# Minibinder swaps against LptC

The target is the LPS export ABC transporter periplasmic protein LptC from a Flavobacteriales bacterium.

Target sequence: MMKKLLLLSLMLISLYGCREKEQDPTVLPPATQEGKNTGGALVNGEVWVARIEYDTRFNNYNYSNTSHRLKIFLREYNGNDHLSIYIDDEYNHIEEGSYALNNTSINRGLFAKSSSFEETYYTNSENVGTLTITKFDRNKNIASGTFEFDAVNVNGEIVHITQGRFDKKFAQ

Starting binder sequence: MDRELIEEYLSYVEPFAEEGRYDALDMEELQALMKITKSISDDETRELAKRIIEKLVWAQITGEDPDYVLEDIAELREIARQ

All structures here are computed, and each effect comes from comparing predicted interfaces rather than from measurement.

## D23E

Binder loop residue Asp23 forms a salt bridge with target Arg69 and a backbone hydrogen bond to target Arg108. Swap in D23E and the design is predicted to bind much like the parent sequence, the best design so far, which stays in place. Glutamate keeps both interactions, suggesting room for a longer acid.

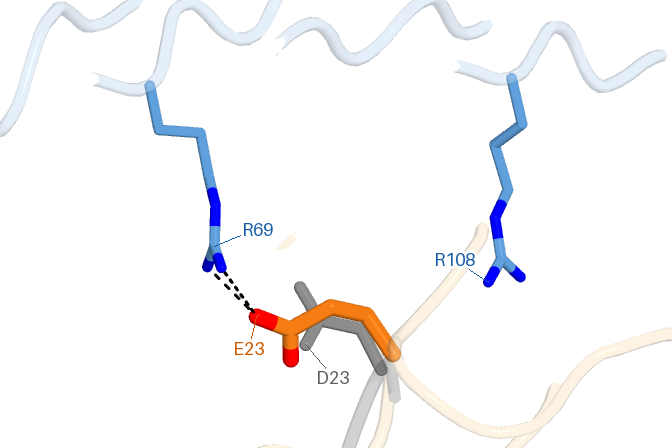
D23E beside target Arg69 and Arg108, with the old side chain gray, the new one orange and target residues blue. Here and below, any dashes link polar atoms that lie close in one sampled model; the text goes by what most predictions agree on, which may be fewer bonds.

## L30N and I61S

In binder helix 2, Leu30 rests against target Phe117. In helix 3, Ile61 contacts target His82 and Ala112, with backbone hydrogen bonds to Ser84 and Tyr86. Given L30N and I61S, the model expects diminished binding. Asn30 hydrogen-bonds to target Tyr122, but Ser61 only grazes the target and the binder shifts. Lost hydrophobic packing at either position could be responsible.

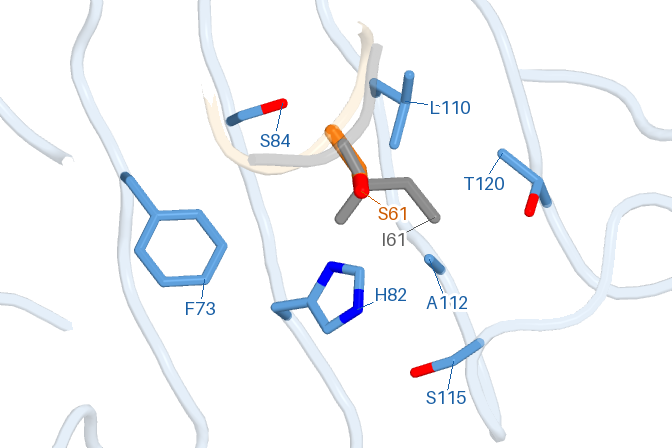
I61S among target Phe73, His82, Ser84 and Ala112.

## D23T and I61K

Binder Asp23 pairs with target Arg69, while Ile61 lies against target His82 and Ala112. The binder with D23T and I61K is a weaker predicted hit than the parent sequence. Thr23 loses the salt bridge, and Lys61 keeps the packing but loses the backbone hydrogen bonds. Either loss may matter.

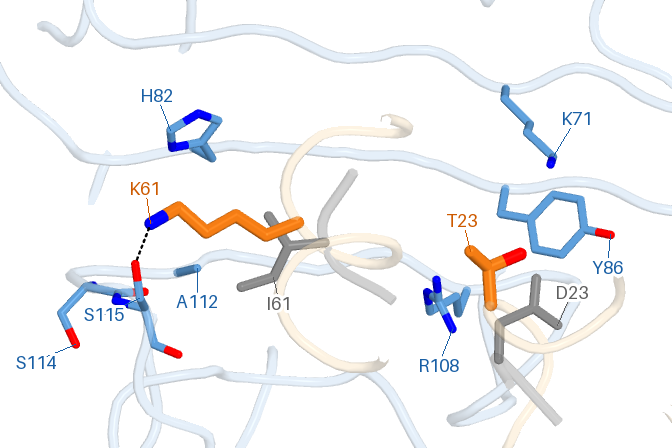
I61K and D23T near target Lys71, His82, Arg108 and Ala112.

## L25S

The backbone of binder loop residue Leu25 hydrogen-bonds to target Arg108. In the model, L25S strongly disfavors binding. Ser25 has no stable target contact, and binder Asp23 loses its links to target Arg69 and Arg108. Serine offers the same backbone, so the leucine side chain probably helps position the loop.

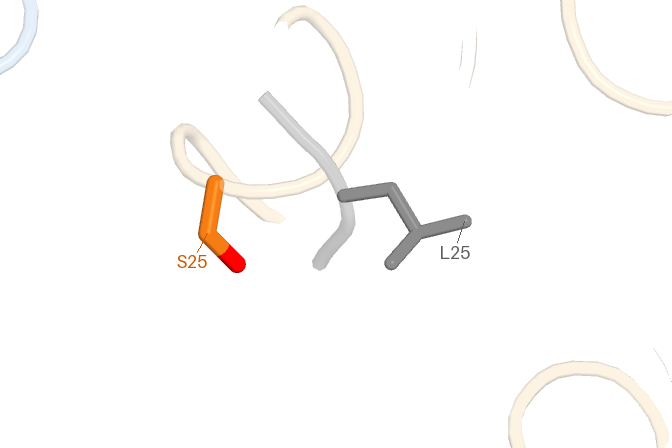
L25S, with no target residue near enough to draw.

## D23R

Binder Asp23 offers a negative charge to target Arg69 and a backbone bond to Arg108. Once D23R is made, the predicted interaction is undermined. Arg23 merely brushes target Ser105, and binder Met27, Leu30 and Gln31 leave target Phe117. Repulsion from the target's basic residues plausibly unsettles the wider interface.

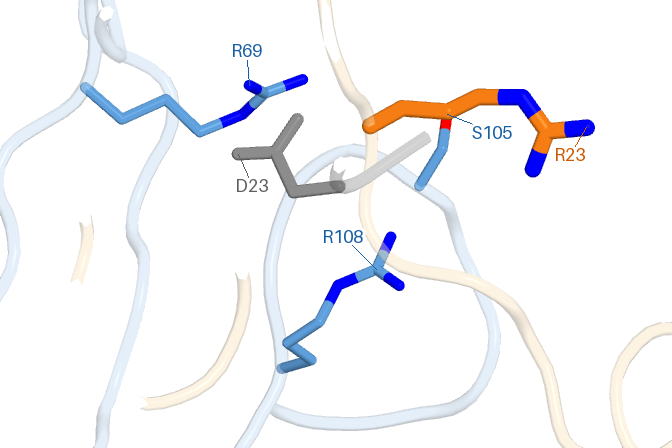
D23R with target Arg69, Ser105 and Arg108.

## Q31A

Gln31 in binder helix 2 touches target Phe117 and Val154. Swap in Q31A and the design ends up a stronger predicted binder, becoming the parent sequence. Ala31 still meets Phe117, although binder Met34 no longer does. A small nonpolar group may suit this hydrophobic patch better than an amide, and alanine also favors helices.

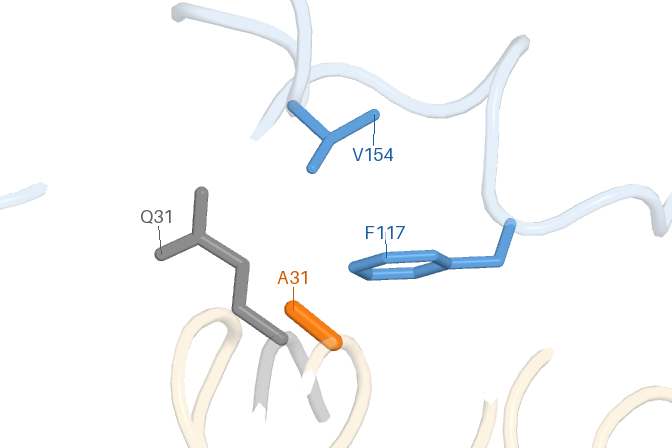
Q31A beside target Phe117 and Val154.

## A31F and D65L

Binder Ala31 sits against target Phe117, while loop residue Asp65 has no lasting target contact. Given A31F and D65L, the model expects greatly diminished binding. The variant cannot be placed reliably. Phenylalanine might crowd the patch, but its effect cannot be separated from that of D65L.

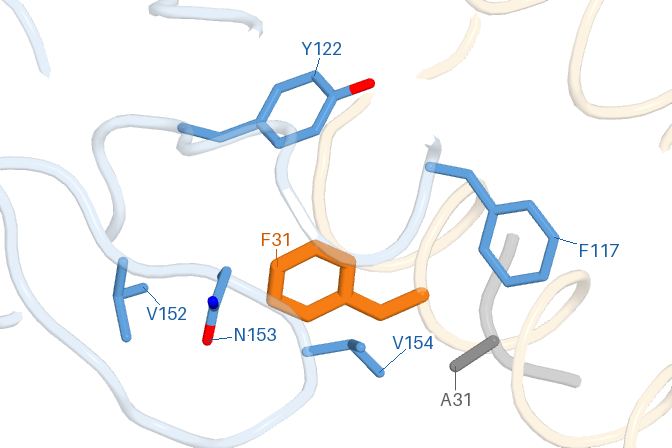
A31F near target Phe117, Tyr122 and Val154.

## E54N and V57E

In binder helix 3, Glu54 skims target Ser115, and Val57 contacts target Phe117 and Thr120. With E54N and V57E, the binder is a far weaker predicted hit than the parent sequence. No trustworthy bound arrangement emerges. Burying a charge beside Phe117 is a plausible cause, though neither swap is tested alone.

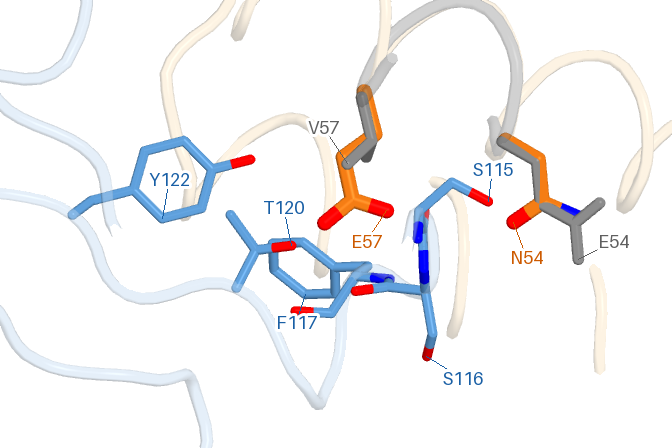
V57E and E54N laid onto the earlier pose, near target Ser115, Phe117 and Thr120.

## A24D

Binder loop residue Ala24 lightly touches target Ser105. A24D is predicted to favor binding and joins the parent sequence. Asp24 itself still only brushes Ser105. Elsewhere, binder Asp23 gains a salt bridge to target Lys71, binder Met27 and Met34 reach target Val154 and Phe117 respectively, and binder Thr62 leaves target Phe73. The added acid may complement the basic surface nearby.

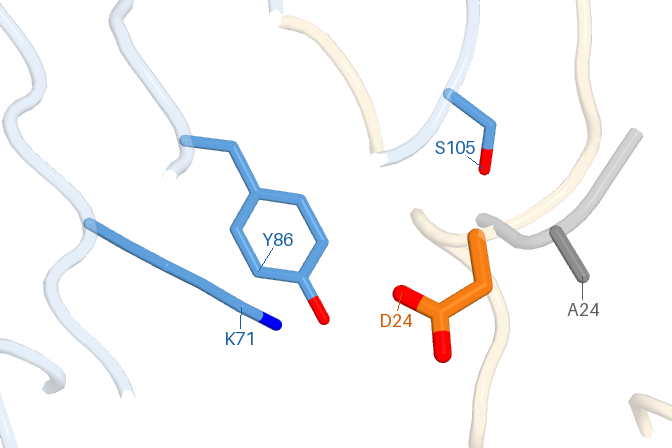
A24D with target Lys71, Tyr86 and Ser105.

## K38N

Lys38 in binder helix 2 makes marginal contact with target Glu118. Once K38N is made, the modelled interaction is essentially preserved, and the swap is not kept. Asn38 has no steady partner, while binder Leu30 gains contact with target Tyr122. The lysine seems to contribute little.

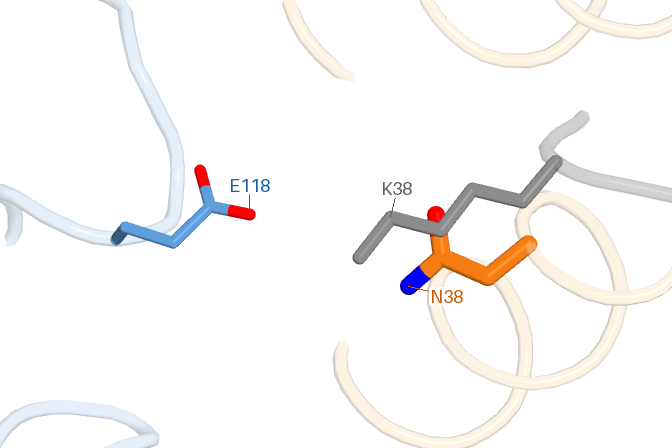
K38N near target Glu118.

## D23E and I61M

Binder Asp23 now pairs with target Lys71, and Ile61 rests on target His82 and Ala112. Given D23E and I61M, expected binding falls sharply. Glu23 pairs with target Arg69 instead, and Met61 spreads onto target Phe73, Leu83, Ser84 and Leu110. The binder shifts, and its Met27 loses target Asn153 and Val154. Since D23E was neutral in an earlier background, suspicion falls on methionine or the combination.

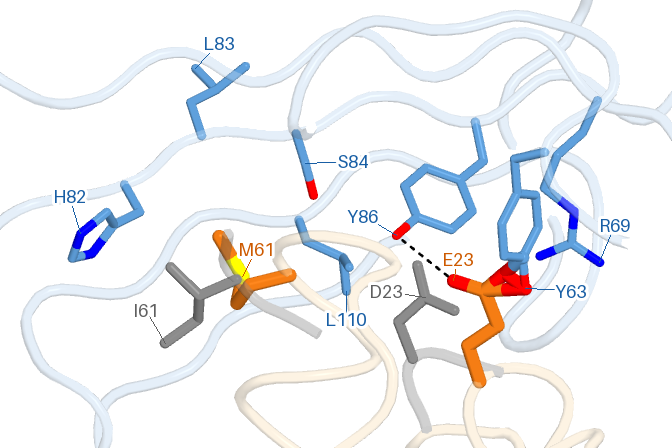
I61M and D23E among target Arg69, His82, Ser84 and Leu110.

## L25Q and K38V

Binder Leu25 and Lys38 only graze target Arg108 and Glu118, respectively. The binder with L25Q and K38V is a much weaker predicted hit than the parent sequence. Its placement is uncertain, so contacts offer no explanation. The result does echo L25S, where a polar residue also replaces this leucine.

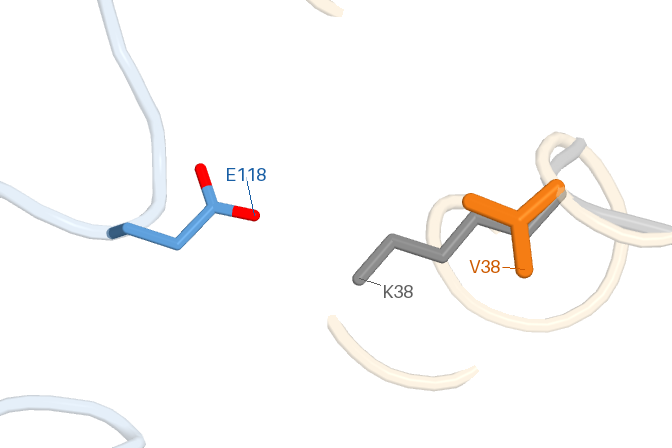
K38V laid onto the earlier pose, beside target Glu118.

## M27R and M34V

In binder helix 2, Met27 covers target Phe117, Tyr122 and Val152 through Val154, while Met34 touches Phe117. Together, M27R and M34V disfavor binding in the model. Val34 retains its contact, but Arg27 keeps only Tyr122, suggesting that a charged group fits this largely nonpolar patch poorly.

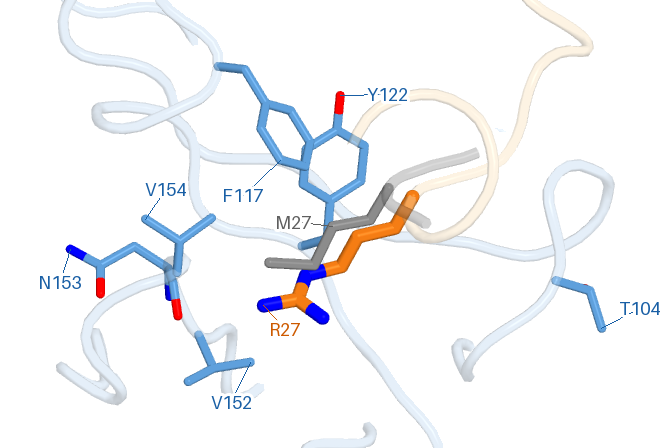
M27R near target Phe117, Tyr122, Val152 and Val154.

## D23N and E54G

Binder Asp23 forms a salt bridge with target Lys71, and Glu54 just reaches target Ser115. Once D23N and E54G are made, the computed interaction weakens. Asn23 keeps the backbone bond to target Arg108 but loses the bridge, and Gly54 has no stable contact. The missing charge, a helix loosened by glycine, or both could explain this.

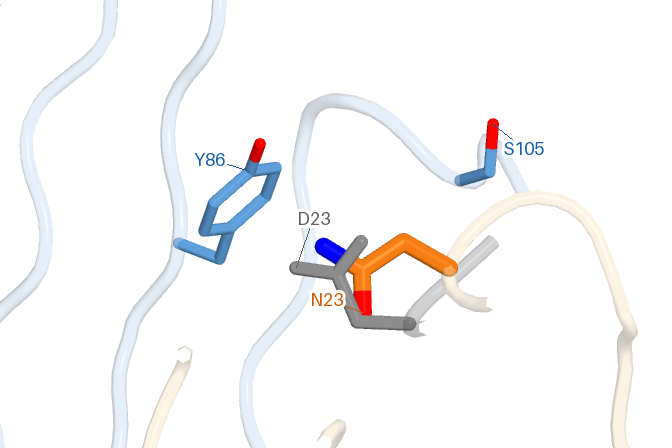
D23N near target Tyr86 and Ser105, with the old binder laid onto the new pose.

## G63F

Binder loop residue Gly63 brushes target Arg57 and Phe73. Swap in G63F and predicted binding stays about level with the parent sequence, which is retained. Phe63 lies across target Lys71, Ile72, Phe73, Ser84 and Tyr86, but binder Asp23 loses its bridge to Lys71. Gain and loss may cancel.

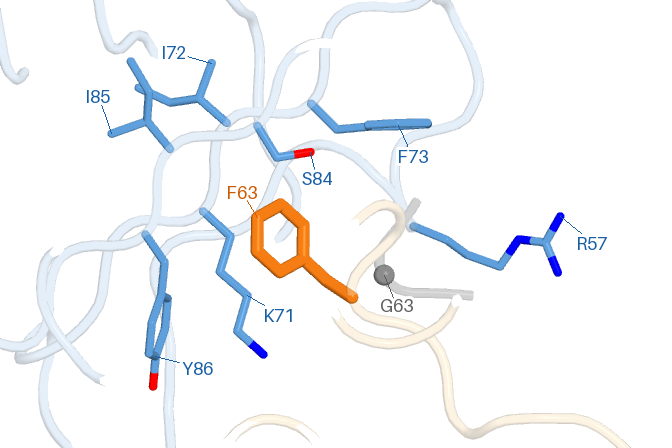
G63F among target Lys71, Phe73, Ser84 and Tyr86.

## E64N

Binder loop residue Glu64 leans on target Arg57 and forms a salt bridge with target Arg75. Given E64N, the model expects roughly unaltered binding, and the parent sequence stands. Asn64 only skims Arg57, so this salt bridge appears dispensable.

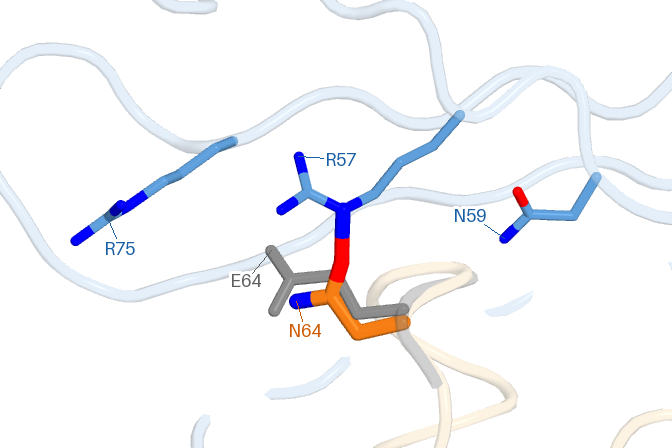
E64N with target Arg57, Asn59 and Arg75.

## G63W

Binder Gly63 has only glancing contact with target Arg57 and Phe73. The binder with G63W is a weaker predicted hit than the parent sequence. Trp63 meets target Arg69, Lys71 and Tyr86, while binder Asp23 loses its Lys71 bridge and binder Met27 leaves target Val154. Unlike phenylalanine, this larger ring apparently fails to repay what it disturbs.

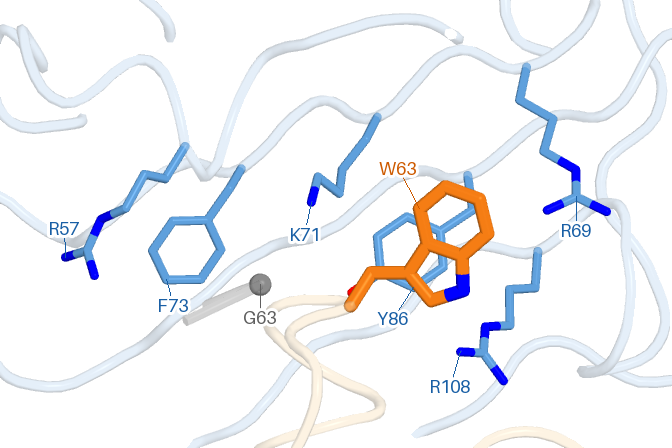
G63W near target Arg69, Lys71, Phe73 and Tyr86.

## M27Q and L30M

Binder Met27 spans target Phe117, Tyr122 and Val152 through Val154, and Leu30 contacts Phe117. Together, M27Q and L30M are predicted to favor binding, and both are kept. Gln27 stays against the two aromatic rings and hydrogen-bonds to the backbone of Val152. Met30 holds Phe117, and binder Gln60 gains a backbone bond to target Ser84. The new hydrogen bonds may help, but neither swap can be credited alone.

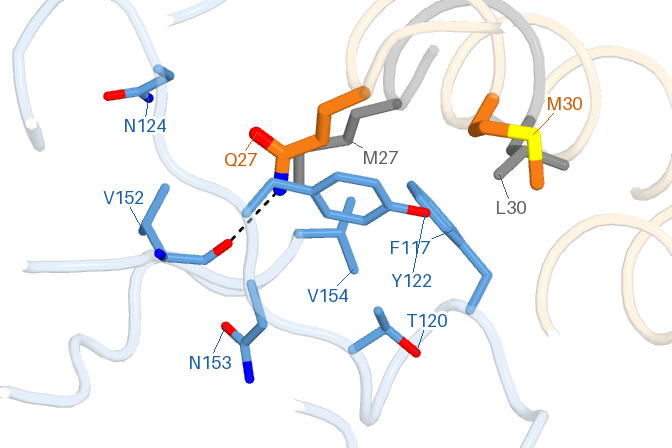
M27Q and L30M beside target Phe117, Tyr122 and Val152.

## A24D, M27Q, L30M and Q31A combined

The best design overall carries these four swaps. It is predicted to bind far better than the start, with a confidently modelled interface.

Final binder sequence: MDRELIEEYLSYVEPFAEEGRYDDLDQEEMAALMKITKSISDDETRELAKRIIEKLVWAQITGEDPDYVLEDIAELREIARQ

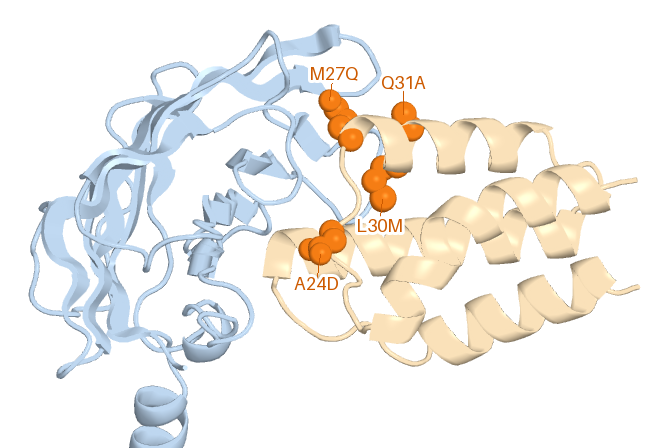
The final complex, with the target pale blue, the binder pale orange and side chains that differ from the start as orange spheres.

## What this target wants

The predictions favor an acidic binder loop facing the target's basic strands. In the final design, Asp23 pairs with target Lys71 and Asp24 with target Arg69, while the backbones of Asp23 and Leu25 bond to target Arg108. Keeping an acid at 23 and leucine at 25 is preferred.

Around target Phe117, they favor nonpolar binder side chains: Met30, a small Ala31, Met34 and Val57. Binder Gln27 combines packing with a hydrogen bond. Further along, binder Gln60 bonds to target Ser84, Tyr86 and Tyr122, although it is never varied, and the branched, hydrophobic Ile61 fits against target His82 and Ala112.

In the binder, the predictions argue against arginine at 23, serine at 25 and tryptophan at 63. Paired swaps also caution, less conclusively, against charge at 27 or 57, bulk at 31 and replacing Ile61. Positions 38 and 64 tolerate asparagine, and extra packing alone does not ensure stronger predicted binding.